# Antibody variants against ferric uptake regulation protein

The target is ferric uptake regulation protein: MPAMPALAALHDNAIRLIRDRDAIATAARVQVLRLLLATHATVSHQSLTQAALDEGQPLDKVTLYRVLDWLVAQGLAHSVTGQDRVRRFGIADVHHGHAHFECDACGQLFCLPERASLPMPAAPDGFEARRVDITIHGRCAACARTARSNVLT

The starting antibody Fv, numbered sequentially along each chain, is: VH: QVQLVQSGAEVKKPGASVKVSCKASGYTFTNYYMHWVRQAPGQGLEWMGYIEAKYGDTSYHQNFKDRVTMTRDTSISTAYMELSRLRSDDTAVYYCARALEPRPSTGAFGIWGQGTTVTVSS VL: DIVMSQSPSSLSASVGDRVTITCKSSQSLYYSFSNKNFLAWYQQKPGKSPKLLIYWASTLQSGVPDRFSGSGSGTDFTLTISSLQPEDFATYYCQQTLYSATFGQGTKLEIK

The predicted pose of the binder on its target:
């Protein structure tokens, strides 16, 4: 049988986070949020559409955009656009922060855990900062392993 | 210091109930899932279920669903597991185990209590 | 439930040896969306609670020595200890973490 590869706890976690907003946990909201919770990488709407199809519970594009916009408005998700100009979405809970790692080799944008101690620059006098976004550039673990194998011959 | 401290050993007769406590410290109790796992003497580990600490939602393994109740008291950061209609084969060490992360993206158990021995004998 | 089978059930080895322990699941533990295998490894010493070593099949838990490594994908997984130390003699459990939780029956690693 095609297992729905969802941890039971991820499903319950998605419902809990929606309840924290005094909102209705519709099937579409739960599904999209559960998918975002299952990864530390940011994902495109195309990736989410394909994941929903692979799970046997497809989402049409209009519903997906409305849910993603709603999740961002609620502070449950955030969006970021990579250098390829593709808008991607990631979880916006307290443990993800607004820092990302962009892999120069594969182009993926990974959410950094909040436990990472990152410097916060001060805004100039008289400016009102609203948020800070930090991106580290380099190679992700998978791409770094590939580079080490090539060097070691 | 993240720590889970469980209640002391219990000796019970068949048909009784036992309630094991698990007091958490060093982290925000309501942000994490709490799991319960038991280990019969000389045997492996057997997952019993979890409780989501903020809302109290539970999920129980089928083998325990009709006899186990998991609760918590958020005011004292304590989780509870109660097993009723005890049988001799319920003799085991019972552990609480906290999920590794607030969101359960790994499903792994990062912090374990010290264990509570429950002995069921006539 | 997903059935988890470990081999061997027990193993004797000397300090400095490289050892491997295998774990097989009755279903694939690979989740393509996250590109992760939902498999964890635990160490348990007599009279103590389990200690997490590895999650996502190959990710080392913070504070665990790098002589421990995990590999495998799908249904077949391996825990490797590259050079045994005296403190590594224990029982090791794999755990699937995809649906609920199911542990392997354990592998006891003894001195010899």
């Amino acid at each position: 049988m095609p297992a729905m590869p969802a941890l039971a706890a991820l499903h319950d976690n998605a419902i809990r986070l929606i309840r924290d907003r005094d909102a209705i946990a519709t099937a579409a909201r739960v599904q999209v949020l559960r998918l975002l919770l299952a990864t530390h990488a940011t994902v495109s709407h195309q990736s989410l559409t394909q994941a929903a199809l692979d799970e046997g519970q497809p989402l049409d594009k209009v519903t997906l955009y409305r849910v993603l916009d709603w999740l961002v408005a609620q502070g449950l998700a955030h969006s970021v656009t990579g250098q390829d100009r593709v808008r991607r979405f990631g979880i916006a809970d307290v443990h993800h922060g607004h820092a990302h790692f962009e892999c120069d080799a594969c182009g993926q944008l990974f959410c950094l855990p909040e436990r990472a101690s990152l410097p916060m620059p001060a805004a100039p006098d008289g400016f009102e900062a609203r948020r800070v976004d930090i991106t580290i550039h380099g190679r992700c673990a998978a791409c770094a392993r590939t580079a080490r194998s090539n060097v070691l011959t | 210091q993240v720590q889970l401290v469980q209640s002391g050993a219990e000796v019970k007769k068949p048909g009784a109930s036992v309630k094991v406590s698990c007091k958490a410290s060093g982290y925000t109790f309501t942000n994490y899932y709490m799991h319960w796992v038991r280990q019969a003497p000389g045997q492996g580990l057997e997952w019993m279920g979890y409780i989501e600490a903020k809302y109290g939602d539970t999920s129980y393994h089928q083998n325990f669903k009709d006899r186990v109740t998991m609760t918590r008291d958020t005011s004292i950061s304590t989780a509870y597991m109660e097993l009723s209609r005890l049988r001799s084969d319920d003799t085991a060490v019972y552990y609480c185990a906290r999920a590794l992360e607030p969101r359960p993206s790994t499903g792994a158990f990062g912090i374990w209590g010290q264990g509570t021995t429950v002995t069921v004998s006539s | 439930d997903i059935v988890m089978s470990q081999s061997p059930s027990s193993l004797s080895a000397s300090v400095g040896d490289r050892v491997t322990i295998t774990c097989k699941s009755s279903q694939s533990l690979y989740y393509s969306f996250s590109n992760k295998n939902f498999l964890a490894w635990y160490q348990q010493k007599p009279g103590k609670s389990p200690k997490l070593l590895i999650y996502w099949a190959s990710t080392l838990q913070s504070g665990v020595p790098d002589r421990f490594s995990g590999s495998g994908s799908g249904t077949d997984f391996t825990l490797t200890i590259s050079s045994l130390q005296p403190e590594d003699f224990a029982t090791y459990y794999c755990q699937q973490t995809l649906y609920s939780a199911t542990f392997g029956q354990g592998t006891k690693l003894e001195i010899k």

All structures and binding effects described here are computed rather than measured.

1. In CDR-H2, VH Y50 rests against target A9 and hydrogen-bonds to target D12. What does VH Y50T do? Result: Predicted affinity decreases, and the start remains the working design. The model cannot place this variant reliably, but threonine is probably too short to reach the tyrosine's partners.

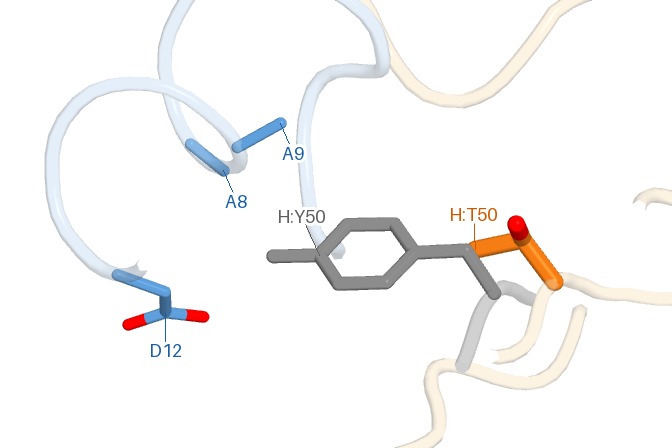
VH Y50T, with the old side chain gray, the new one orange, and target A8, A9 and D12 blue. Dashes in these pictures mark polar contacts in a single prediction; the text goes by what most predictions agree on, which may be fewer bonds.

2. VH G107, in CDR-H3, makes no consistent target contact. How does VH G107F fare? Result: It comes out ahead in the prediction and becomes the working design. The ring packs against target A6. This added nonpolar contact may outweigh losses elsewhere, which include hydrogen bonds from VH Y33 to the target A9 backbone and from VL Y31 to target E55.

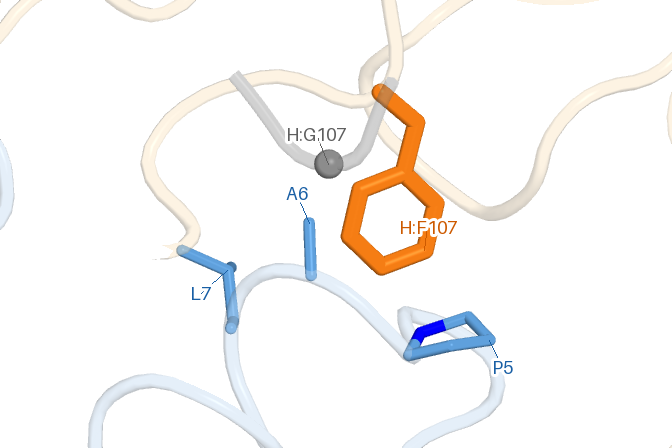
VH G107F beside target P5, A6 and L7.

3. VH R103, in CDR-H3, lies against target L37 and H40 and hydrogen-bonds to the target T39 backbone. What follows from VH R103L? Result: The variant is predicted to bind far more weakly and is set aside. No dependable structure emerges. Leucine offers nonpolar surface but cannot donate a side-chain hydrogen bond, which may explain the loss.

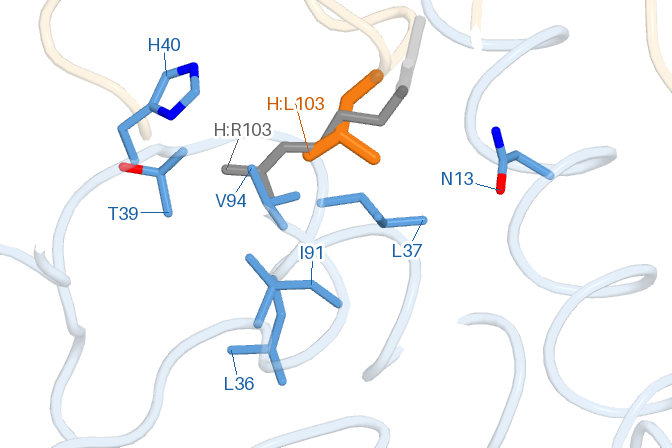
VH R103L near target L37, T39, H40 and I91.

4. In CDR-L1, VL F38 has no regular partner on the target. What happens when VL F38Y adds a hydroxyl? Result: Predicted affinity increases, and the edit joins the working design. The tyrosine only grazes target A38, so the contacts do little to explain the gain.

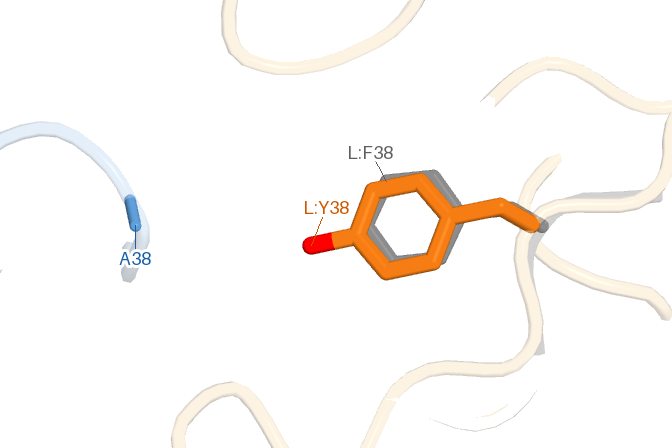
VL F38Y with target A38.

5. VH R103 now hydrogen-bonds to target H40 and the backbone of target L37 and T39, while packing against L37 and H40. What is the effect of VH R103A? Result: It falls far behind in the prediction, so arginine stays. The binding geometry is uncertain. As with leucine, the likely cost is losing a long hydrogen-bond donor.

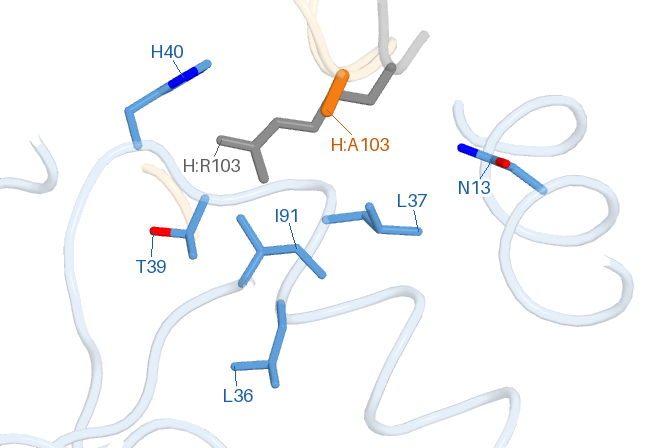
VH R103A near target L37, T39 and H40.

6. VH S105, in CDR-H3, lightly brushes target L10, L37 and H40. How does VH S105G compare? Result: The edit is predicted to weaken binding greatly and is dropped. Glycine makes no lasting contact, and VH R103 loses its hydrogen bond to the target L37 backbone. A more flexible loop may hold its neighbors in place less well.

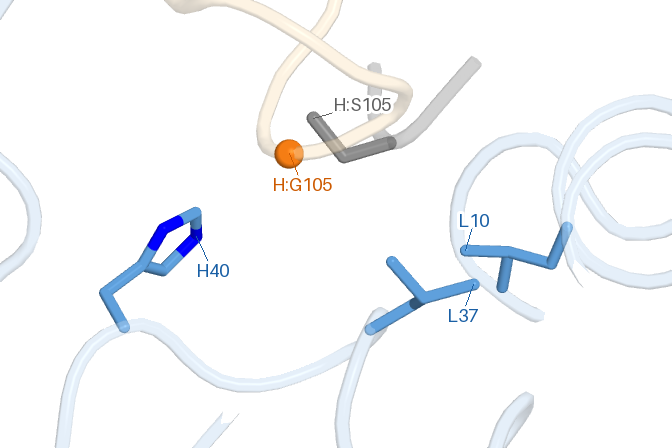
VH S105G with target L10, L37 and H40.

7. In CDR-H1, VH Y33 sits against target A9. What does VH Y33K change? Result: By the model, this variant is much less likely to bind, and tyrosine is retained. Its placement is unresolved, but a flexible, charged lysine is plausibly a poor substitute for a ring covering alanine's methyl group.

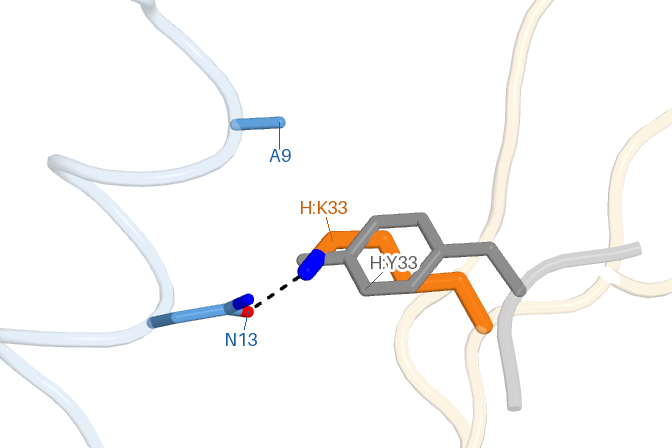
VH Y33K beside target A9 and N13.

8. VH Y55, in CDR-H2, leans on target R16 and hydrogen-bonds to target D20. Where does VH Y55N rank? Result: Predicted affinity decreases sharply, leaving the working design unchanged. Asparagine still meets R16 but misses D20. Tyrosine's reach along this helix seems to matter more than the contacts gained elsewhere, including a salt bridge from VH E52 to target R16.

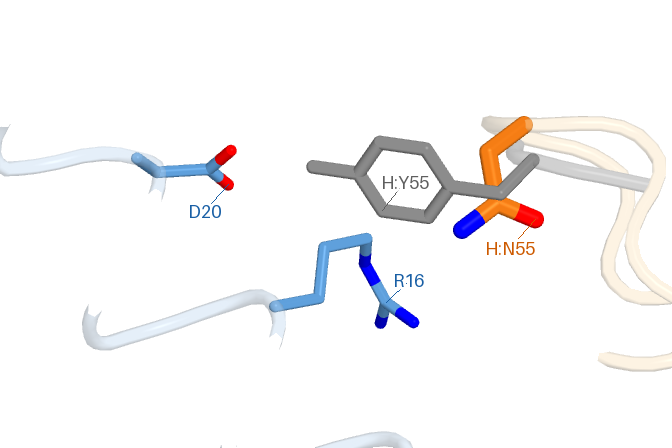
VH Y55N with target R16 and D20.

9. VH D57, in CDR-H2, forms a salt bridge with target R16, and VH E101, in CDR-H3, hydrogen-bonds to target H40. What do VH D57E and VH E101D do together? Result: The pair comes out far behind in the prediction and is not kept. Both interactions survive, but the longer VH E57 also presses against R16 and approaches the negative target D12. Repulsion is a possible cause, although neither edit is tested alone.

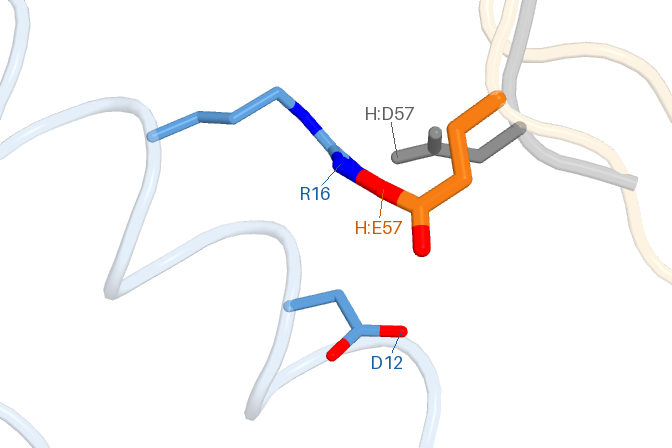
VH D57E near target D12 and R16.

10. VH P104, in CDR-H3, nestles against target A9, L10 and N13. How does the design respond to VH P104F? Result: It is predicted to bind much more weakly, so proline remains. The model settles on no trustworthy arrangement. Phenylalanine may be too bulky here, and it removes proline's restraint on the loop.

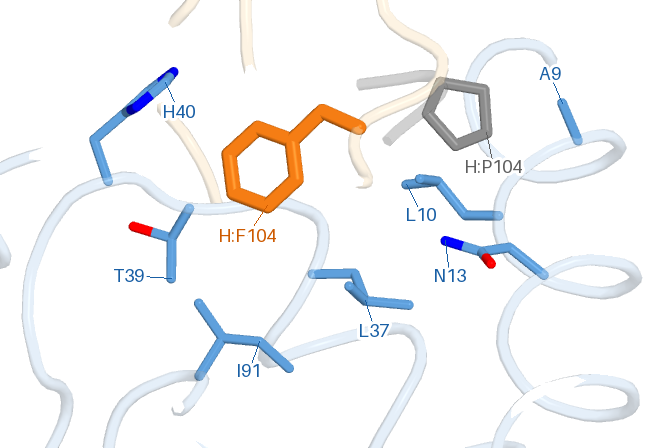
VH P104F among target residues including A9, L10 and N13.

11. VH E52, in CDR-H2, has no stable contact in the working design, while VH E101 hydrogen-bonds to target H40. What comes of combining VH E52N and VH E101T? Result: The variant is predicted to bind more tightly, and both edits are carried forward. VH N52 just reaches target N13, and VH T101 packs against H40. New packing joins VH Y55 to target D20, VH R103 to target I91 and VH S105 to target A38, although R103 loses its backbone bond to target L37 and its packing with H40. Removing two negative charges may ease burial of these loops, but neither edit can be credited separately.

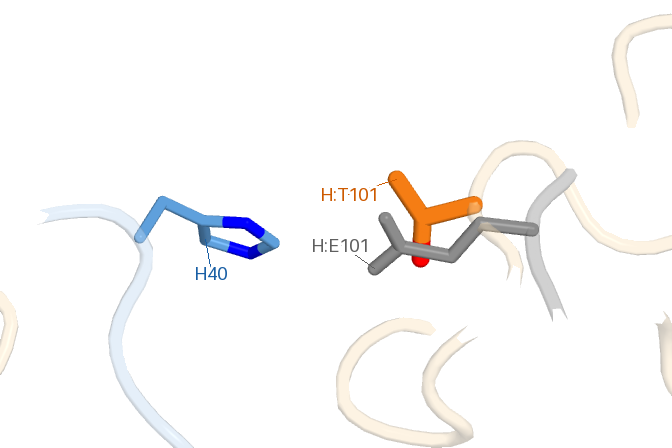
VH E101T beside target H40.

12. In CDR-H2, VH K54 skims target D20, and VH D57 pairs with target R16. What happens with VH K54N plus VH D57E? Result: Predicted affinity decreases steeply, and neither edit is kept. VH N54 has no consistent partner, while VH E57 preserves the salt bridge. VL Y99 gains contact with target M4, but the bond from VH Y50 to the target A9 backbone disappears, as does some packing by VH Y55 and T101. The loop may shift, through either edit or both.

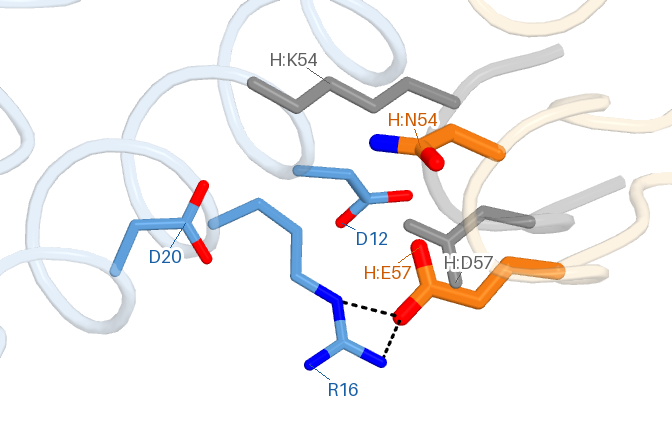
VH K54N and VH D57E with target D12, R16 and D20.

13. In CDR-L1, VL S32 grazes target D54, and VL F33 lies against target L35, T39, V43, S47, L48 and A51. How do VL S32T and VL F33L fare together? Result: They are predicted to weaken binding substantially and are discarded. VL T32 makes no persistent contact, and VL L33 no longer meets T39 or L48. Leucine probably fills this largely nonpolar patch less completely, though the threonine may contribute too.

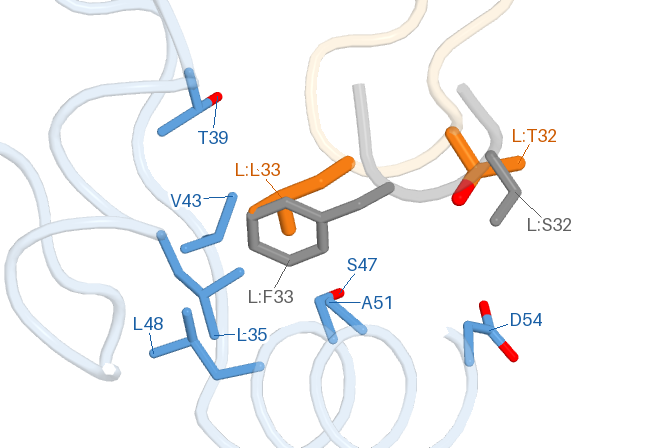
VL S32T and VL F33L with target L35, T39, V43, S47, L48, A51 and D54.

14. What if VH D57Q alone replaces the aspartate that pairs with target R16? Result: The model makes binding far less likely, so aspartate stays. Glutamine packs against and hydrogen-bonds to target D12 instead, and VH Y50, T101 and S105 each lose a contact. A neutral amide apparently cannot replace the salt bridge. Since both variants carrying VH D57E keep the charge yet fall behind, length may also matter.

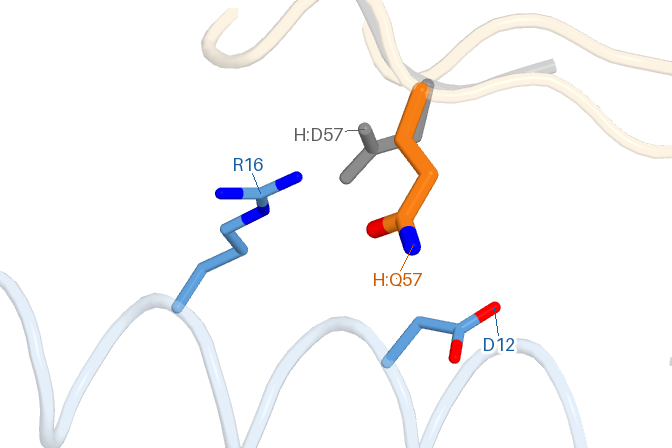
VH D57Q near target D12 and R16.

15. VL W56, in CDR-L2, rests on target H40. What is the effect of VL W56S? Result: The variant comes out behind in the prediction, and tryptophan is retained. Serine has no steady hold on the target, and VH S105 loses its hydrogen bond to H40. The broad ring may help position that histidine.

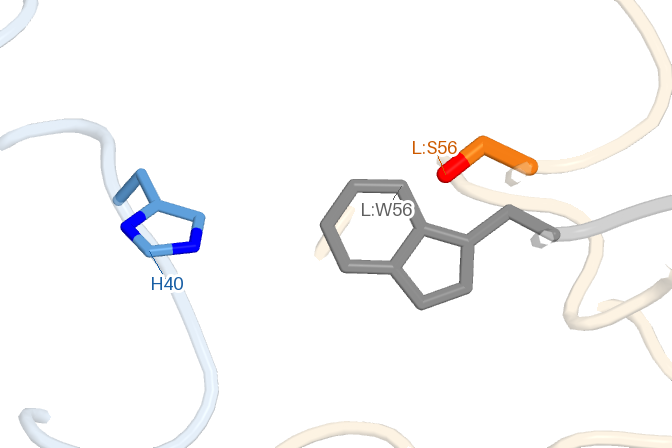
VL W56S beside target H40.

16. What does VH P104Y do at the proline that packs against target A9, L10 and N13? Result: Predicted affinity decreases greatly, and the working design stands. Tyrosine only brushes target A6 and L10, and VH Y50 loses its bond to the target A9 backbone. Together with the phenylalanine variant, this suggests that a large aromatic ring cannot reproduce proline's compact fit.

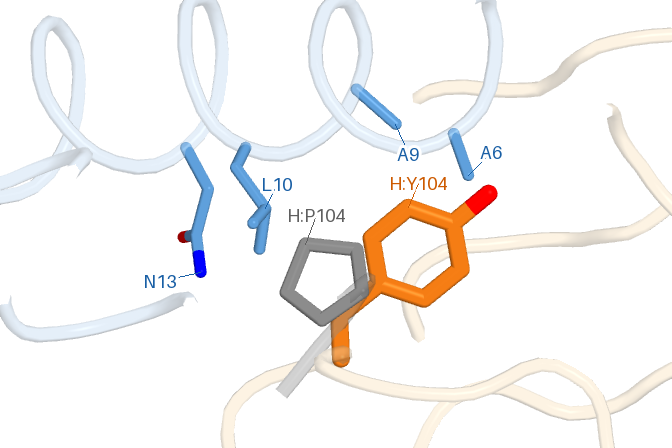
VH P104Y with target A6, A9, L10 and N13.

The best design overall carries VH E52N, VH E101T, VH G107F and VL F38Y, and comes out far ahead of the start in the prediction. Its sequence is: VH: QVQLVQSGAEVKKPGASVKVSCKASGYTFTNYYMHWVRQAPGQGLEWMGYINAKYGDTSYHQNFKDRVTMTRDTSISTAYMELSRLRSDDTAVYYCARALTPRPSTFAFGIWGQGTTVTVSS VL: DIVMSQSPSSLSASVGDRVTITCKSSQSLYYSFSNKNYLAWYQQKPGKSPKLLIYWASTLQSGVPDRFSGSGSGTDFTLTISSLQPEDFATYYCQQTLYSATFGQGTKLEIK

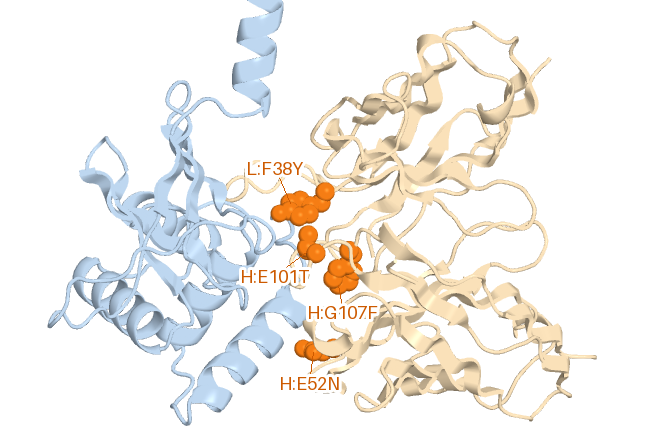
The final complex, with the target pale blue, the binder pale orange and side chains that differ from the start as orange spheres.

Along the target helix from A9 to D20, the predictions favor tyrosines at VH 33, 50 and 55 for packing and hydrogen bonding, a compact proline at VH 104, and a short acidic side chain at VH 57 facing target R16. Around target L37 to H40, they favor arginine at VH 103 to reach the backbone, serine rather than glycine at VH 105, and tryptophan at VL 56. Phenylalanine at VH 107 covers target A6, and tyrosine at VL 38 meets target P5 in the final model.

Evidence from paired edits is less specific, but supports phenylalanine at VL 33 against the nonpolar patch around target V43 and L48, and neutral polar residues at VH 52 and 101. The predictions argue against shrinking the contacting aromatics, placing bulky aromatics at VH 104, removing the hydrogen-bond donor at VH 103, and probably lengthening VH 57 toward target D12.